# Editing a Minibinder Against RadA

The target is the DNA repair protein RadA from Chloroflexota, possibly a single domain of it.

Target sequence: MITSIEPKVGSWLLLVGPRSINTTMLTAIARLGEHGALRVLDGGNRFNAYTVARAARGRPEVLNRITVSRAFTCYQVLSLLESTPAIQVPFVVLDMLSTFYDEAVQLGERKRILRACIEHLRRLERLAGGAVSIHPPAVPSPAAQELWELLRASAADTYFVESIAPAPEPLRLF

Starting binder: MKKKKFKDLEEFMEFFREGKLEKDVEYEFPVGNYTVIFRPKKKKDKFIALFLYILLKLLAEEQ

The two are predicted to dock like this:
Amino acid sequence: MITSIEPKVGSWLLLVGPRSINTTMLTAIARLGEHGALRVLDGGNRFNAYTVARAARGRPEVLNRITVSRAFTCYQVLSLLESTPAIQVPFVVLDMLSTFYDEAVQLGERKRILRACIEHLRRLERLAGGAVSIHPPAVPSPAAQELWELLRASAADTYFVESIAPAPEPLRLF
Amino acid sequence: MKKKKFKDLEEFMEFFREGKLEKDVEYEFPVGNYTVIFRPKKKKDKFIALFLYILLKLLAEEQ
């Protein structure tokens, strides 16, 4: 299909890091709000309105540019992504896999839901750039590895942030 | 797979701005109290560049 108007094509990055960077992530979200509208989908109870408001102190218009929706189950993560329109507004998904680590849902179903989420991330990225963050589970598992690999394969870039530890090597994720 | 280490964030950012990042190369550099490891697949999006600049700068300022 050839048209005289082509939609802006974006992509999204995958950020893998310790939960300790969450305040910095929220500060970054506030700074991004200075540049335009931003959609935040909180998949792991990471969003703190006080932290963002403090980072945006003196610029109340930033708070009006940031929309936030929360999911508390992997089904709700899919529901949020399904209901998010494909428009030219960047998106940030915080701690996307947090609810997918819940083993009360069978792995096959969690993978089906994640693949559907990835299809919606692909839908959204056609018109806007984005970022998706995850934090490794406390206990590594083959299931968590499978979920991670599905998500990683769909990302444009992956960044790992590792705390400098007293041990001789950085922590290995998954 | 090749690995490349940078001395600091500024060295990485200069390399990044010059468009020299290669697919299937692992890049490593310190940022404040963190080590950042990056394995690019594609580099195309202005939002990603802005997000990374802001985030990495803020991580460098954590203390």

All structures here, and all judgments of whether an edit helps binding, are computed rather than measured.

## Variant 1

F51N replaces binder Phe51, a helix residue nestled among target Leu13, Met25, Leu32 and Ala131. After this edit, the binder likely binds far more loosely, and no reliable complex emerges. A small polar amide probably cannot fill this hydrophobic pocket.

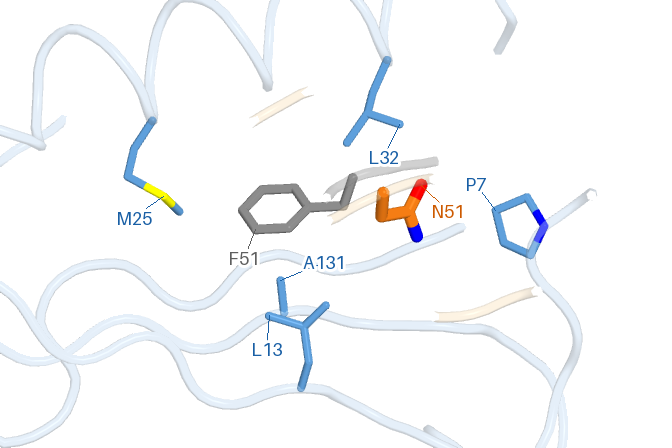
F51N beside target Leu13, Met25, Leu32 and Ala131, with the old side chain gray, the new one orange and target residues blue. The close-ups each come from a single predicted structure, whose polar contacts are dashed; the text follows the consensus of the predictions, so the two can differ.

## Variant 2

L50M/L55K/E62R alters the same helix and its tail. Binder Leu50 touches target Leu32 and His35, Leu55 touches target Leu15 and Met25, and Glu62 hydrogen-bonds to target Thr24. Next to the working design, this variant is predicted to bind much worse. Its placement is uncertain. Burying lysine is a plausible cause, though no edit is isolated.

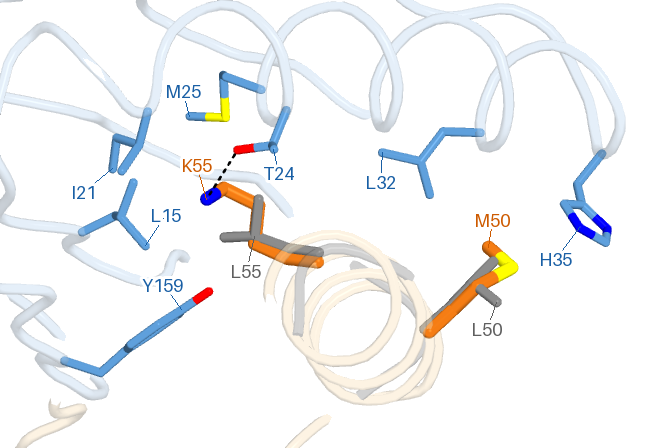
L55K and L50M near target Leu15, Met25, Leu32 and His35.

## Variant 3

F12L/K43H/F51S changes binder Phe12, which grazes target Tyr159; Lys43, which has no lasting contact; and the pocket residue Phe51. The predicted affinity declines. None of the new residues holds a contact, and binder Arg39 and Lys41 lose backbone hydrogen bonds. An emptied pocket may be responsible.

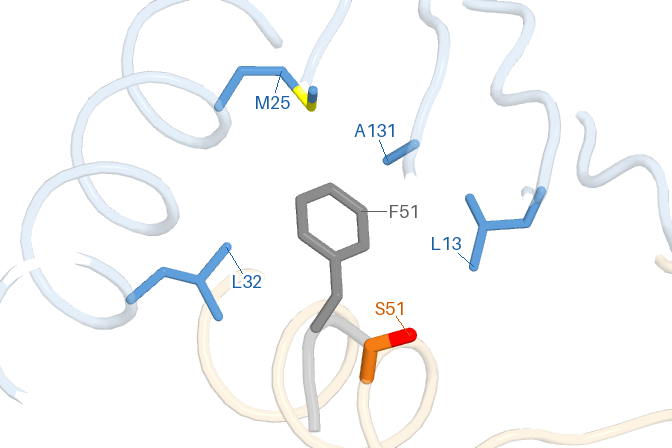
F51S among target Leu13, Met25, Leu32 and Ala131.

## Variant 4

F12I/L55E/L58G replaces binder Phe12, Leu55 and Leu58, the last of which lies against target Thr24, Thr27 and Ala28. The computed verdict is strongly destabilizing for binding, with no dependable binding mode. Glutamate brings charge to a nonpolar patch, while glycine removes packing and weakens helices; either could contribute.

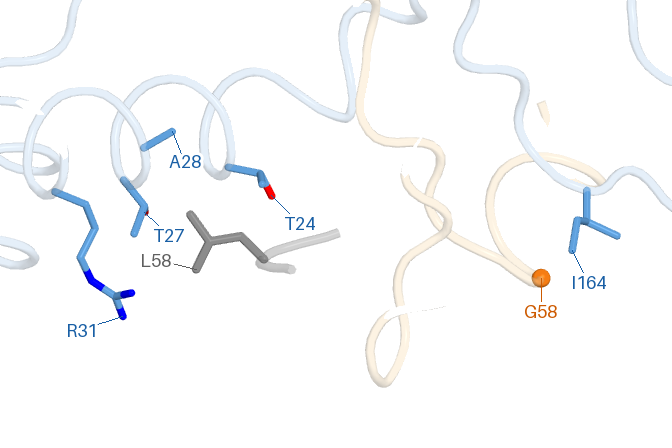
L58G near target Thr24, Thr27 and Ala28, with the variant overlaid on the earlier design's pose.

## Variant 5

P40L replaces a binder strand proline that only brushes target Asp157. The edit leaves predicted affinity about unchanged. Leucine also just skims Asp157, so it seems to add little, and neighboring binder Arg39 and Lys41 lose hydrogen bonds. The working design keeps proline.

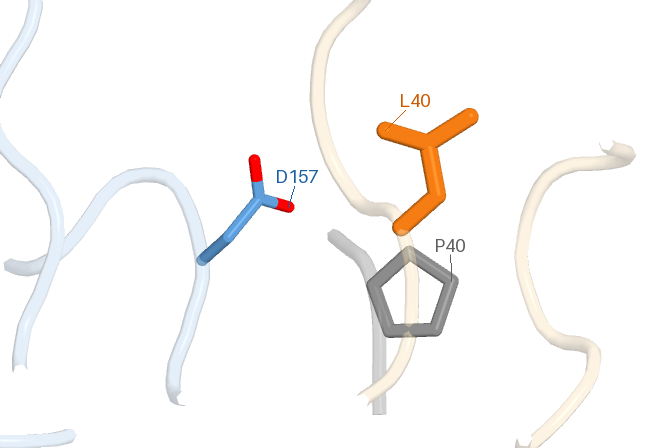
P40L beside target Asp157.

## Variant 6

Y34F/I54L/E62L changes binder Tyr34, which rests on target Ile21, Val161, Glu162 and Ser163; Ile54, which meets target Ala28, Arg31 and Leu32; and Glu62, the partner of target Thr24. After these edits, the binder likely binds much more weakly. No trustworthy complex remains to show whether lost polar groups or altered shape matter more.

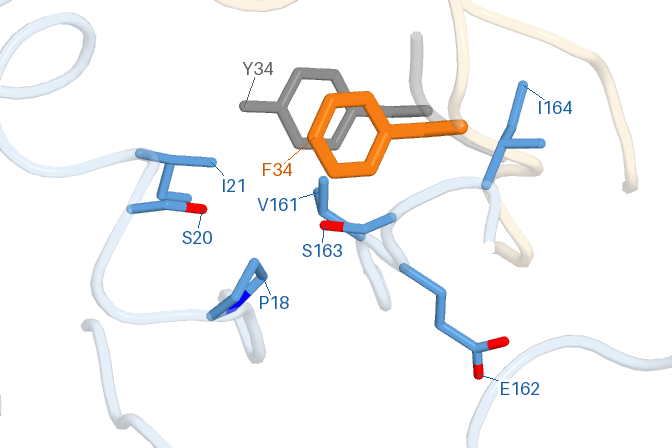
Y34F near target Ile21, Val161, Glu162 and Ser163, with the variant overlaid on the earlier design's pose.

## Variant 7

P40A/K41L/L55G replaces binder Pro40, Leu55 and Lys41, a loop residue hydrogen-bonded to target Ala153, Ala156 and Asp157. Compared with the working design, this variant is expected to bind far worse, and it finds no convincing position. Stripping away the side chain of binder Leu55 is one possible cause.

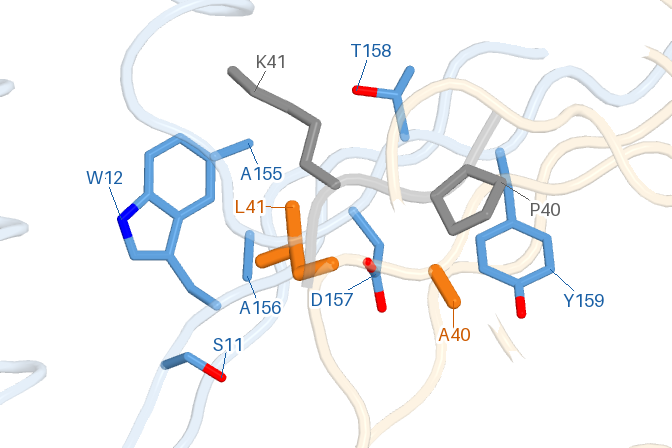
K41L and P40A near target Ala155, Ala156 and Asp157, with the variant overlaid on the earlier design's pose.

## Variant 8

Y34V changes only binder Tyr34, the ring lying across target Ile21 and Val161 through Ser163. Predicted affinity falls sharply, and the complex is no longer reliably modelled. Valine suits a strand but is probably too short to cover this surface.

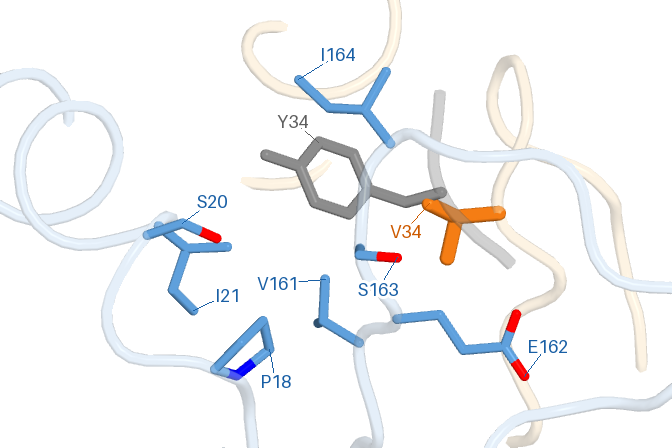
Y34V near target Ile21, Val161, Glu162 and Ser163.

## Variant 9

F38H replaces binder Phe38, a strand residue packed against target Asp157 and Tyr159. The edit is computed to be neutral for binding. Histidine retains both contacts and adds hydrogen bonds to target Tyr159 and the Thr158 backbone. These may only repay the cost of shedding water. The edit is not kept.

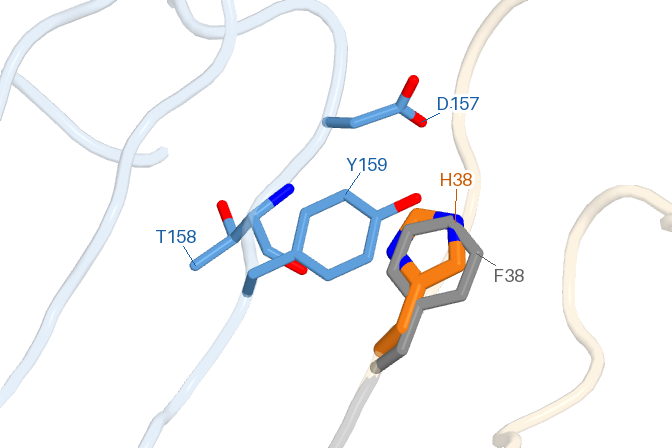
F38H beside target Asp157, Thr158 and Tyr159.

## Variant 10

L55M replaces the binder leucine that contacts target Leu15 and Met25. The substitution roughly preserves predicted affinity. Methionine packs against target Thr24, Met25 and Ala28, while binder Leu59 loses target Ile21. One flexible hydrophobic chain apparently substitutes for the other, and the working design retains leucine.

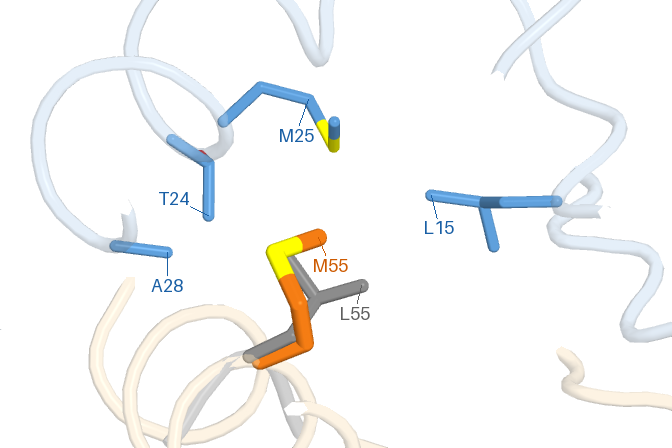
L55M among target Leu15, Thr24, Met25 and Ala28.

## Variant 11

F38N again replaces the binder ring beside target Asp157 and Tyr159. After this edit, the binder likely binds much more tightly. Asparagine hydrogen-bonds to target Asp157 and the Thr158 backbone while still touching Tyr159, on which binder Phe12 now also packs. Neither phenylalanine nor histidine bonds to Asp157, so a compact amide probably matches this polar site better. This variant becomes the working design.

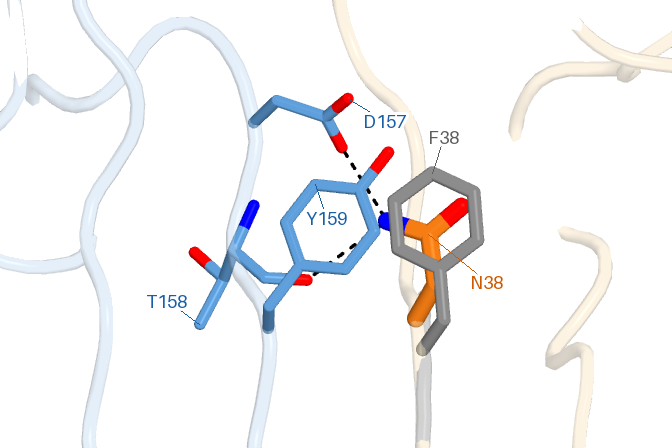
F38N beside target Asp157, Thr158 and Tyr159.

## Variant 12

I37N/K41M/F47Y alters three contacts. Binder Ile37 pairs with and packs against target Phe160. Binder Lys41 now bonds to the backbones of target Ala156 and Arg152, close to the arginine's positive charge. Binder Phe47 sits among target Leu32, Leu38, Pro90, Gly129 and Gly130.

Against the working design, this variant is predicted to bind far worse. Binder Asn37 and Met41 hold no contacts, and Tyr47 shifts to bond with the backbones of target Leu32 and Gly36. Those bonds seemingly cannot offset the weakened strand pairing.

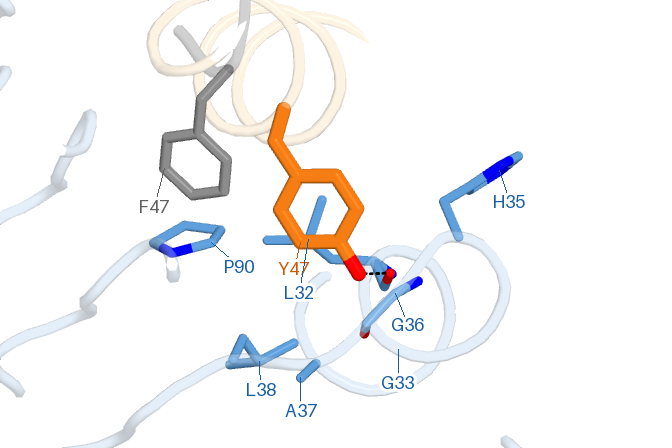
F47Y near target Leu32, His35, Gly36 and Pro90.

## Variant 13

F12L/N33D/F51Y changes binder Phe12, on target Tyr159; Asn33, backbone-bonded to target Ile164; and Phe51 in its pocket. Modelled affinity drops steeply. Binder Asp33 keeps the backbone bond, but Leu12 loses contact, and Tyr51 trades target Leu13 and Met25 for Ala28. The pocket may have no place for a hydroxyl, although the edits cannot be separated.

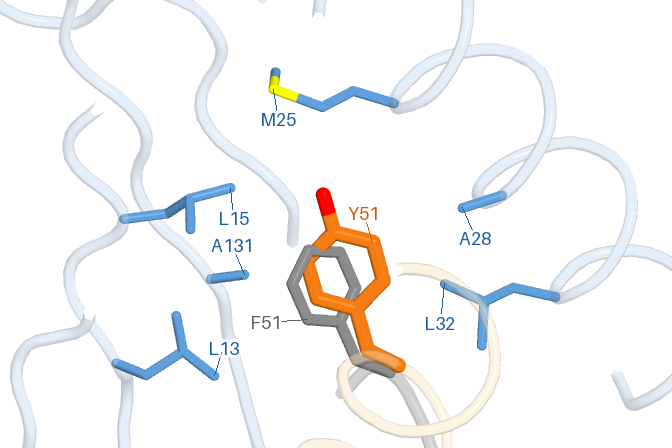
F51Y among target Leu13, Met25, Ala28 and Leu32.

## Variant 14

K41H/F47D/F51L replaces binder Lys41, beside target Arg152, and both phenylalanines that flank target Leu32. The combination is predicted to destabilize binding severely. Binder His41 keeps only the bond to target Ala156, Asp47 makes no lasting contact, and Leu51 misses target Leu13 and Met25. Losing both rings probably undermines the helix's hydrophobic grip.

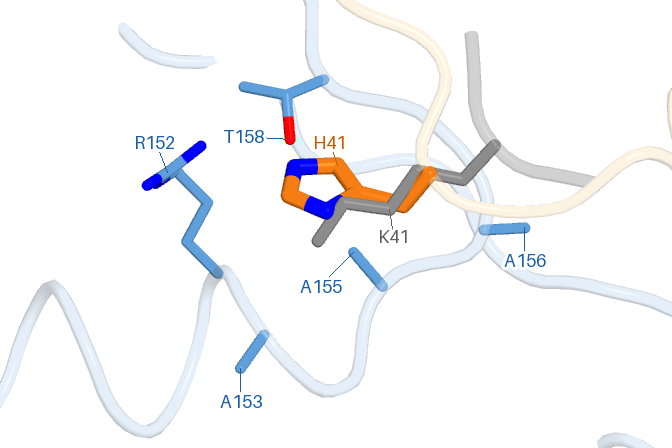
K41H near target Arg152, Ala155 and Ala156.

## Variant 15

F12L/R39V/I48P changes binder Phe12, on target Tyr159; Arg39, which pairs with target Thr158 and packs against Phe160; and Ile48, which covers target Ser11, Trp12 and Leu13. Together they greatly lower predicted affinity. Binder Leu12 disengages, Val39 loses the strand pairing, and Pro48 touches target Leu13 and Gly129. Binder Lys41 and Asp45 also lose hydrogen bonds, suggesting a loosened strand and loop.

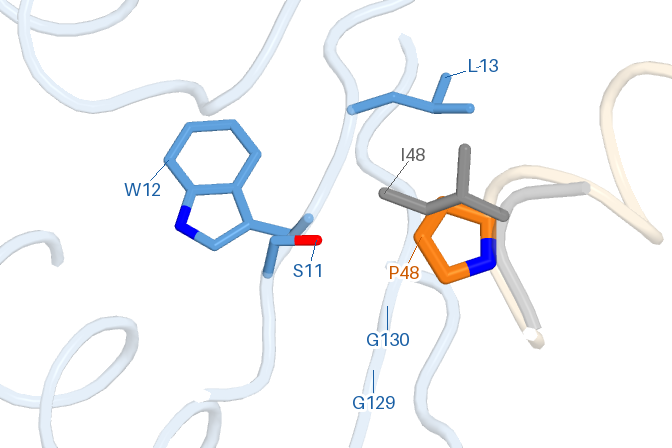
I48P near target Ser11, Trp12, Leu13 and Gly129.

## Variant 16

Y34M/K42Y/D45E replaces binder Tyr34, on target Ile21 and the adjacent strand; Lys42, backbone-bonded to target Ala156; and Asp45, bonded to the target Ser11 backbone. After these edits, the binder likely binds far more loosely. Binder Tyr42 preserves its contacts, but Met34 loses target Ser163, and Glu45 touches target Gly10 without the Ser11 bond. Either loss may contribute.

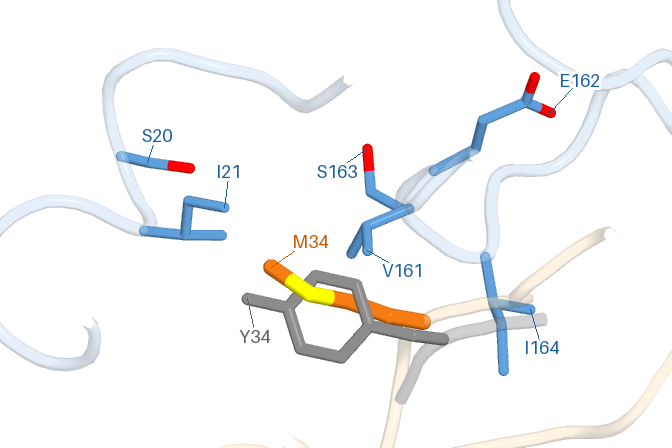
Y34M near target Ile21, Val161, Glu162 and Ser163.

## Variant 17

K41N/K44P/I48P changes binder Lys41, near target Arg152; Lys44, which lacks a stable contact; and Ile48, over target Ser11 through Leu13. Next to the working design, this variant is predicted to bind better, and all three edits are carried forward.

Binder Asn41 bonds to the backbones of target Ala155 and Ala156, Pro44 grazes target Ser11 and Asp157, and Pro48 meets target Leu13 and Gly129. Binder Asp45 gains another bond to target Ser11. Relieved charge repulsion and a stiffer loop are plausible reasons, but no single edit earns the credit. I48P also appears in variant 15, so its companions evidently matter.

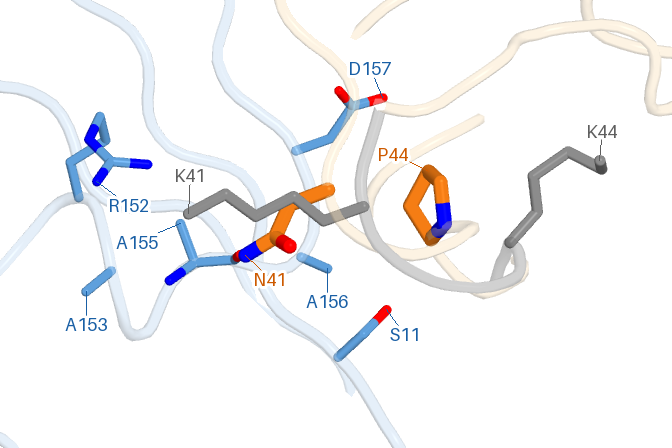
K41N and K44P near target Ser11, Arg152, Ala155, Ala156 and Asp157.

## Variant 18

T35I replaces binder Thr35, whose backbone pairs with target Glu162. Predicted affinity declines sharply. Isoleucine keeps that bond and adds packing on target Ile164, while binder Asp45 loses a bond to target Ser11 and Leu59 loses target Val161. The local contacts do not explain so large a drop, and threonine stays.

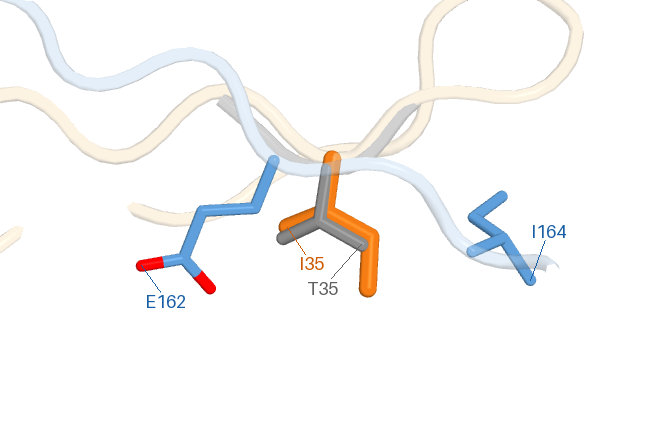
T35I beside target Glu162 and Ile164.

## The final design

The best design is variant 17, carrying F38N/K41N/K44P/I48P. It has a confidently modelled interface and is predicted to bind far better than the starting binder.

Final binder: MKKKKFKDLEEFMEFFREGKLEKDVEYEFPVGNYTVINRPNKKPDKFPALFLYILLKLLAEEQ

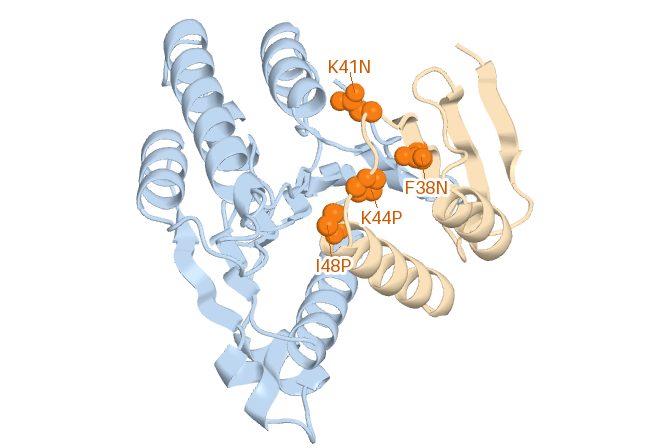
The final complex, with the target pale blue, the binder pale orange and side chains that differ from the start as orange spheres.

## What the target favors

The predictions favor a hydrophobic helix paired with a strand that bonds along target Thr158 through Ile164. On the binder helix, they favor phenylalanine at 51 and leucine or methionine at 55. Binder Phe47, Ile54 and Leu58 extend this face, though they are changed only in combinations.

On the binder strand, the preferred residues are tyrosine at 34, threonine at 35 and, most clearly, asparagine at 38 facing target Asp157, with Ile37 and Arg39 maintaining the pairing. Beyond the strand, binder Asn41, Pro44 and Pro48 are favored as a set, with Asp45 bonding to target Ser11.

The predictions argue against small or polar residues at binder position 51, valine at 34 and isoleucine at 35. More tentatively, they disfavor charge or glycine on the helix's contact face, and positive charge beside target Arg152.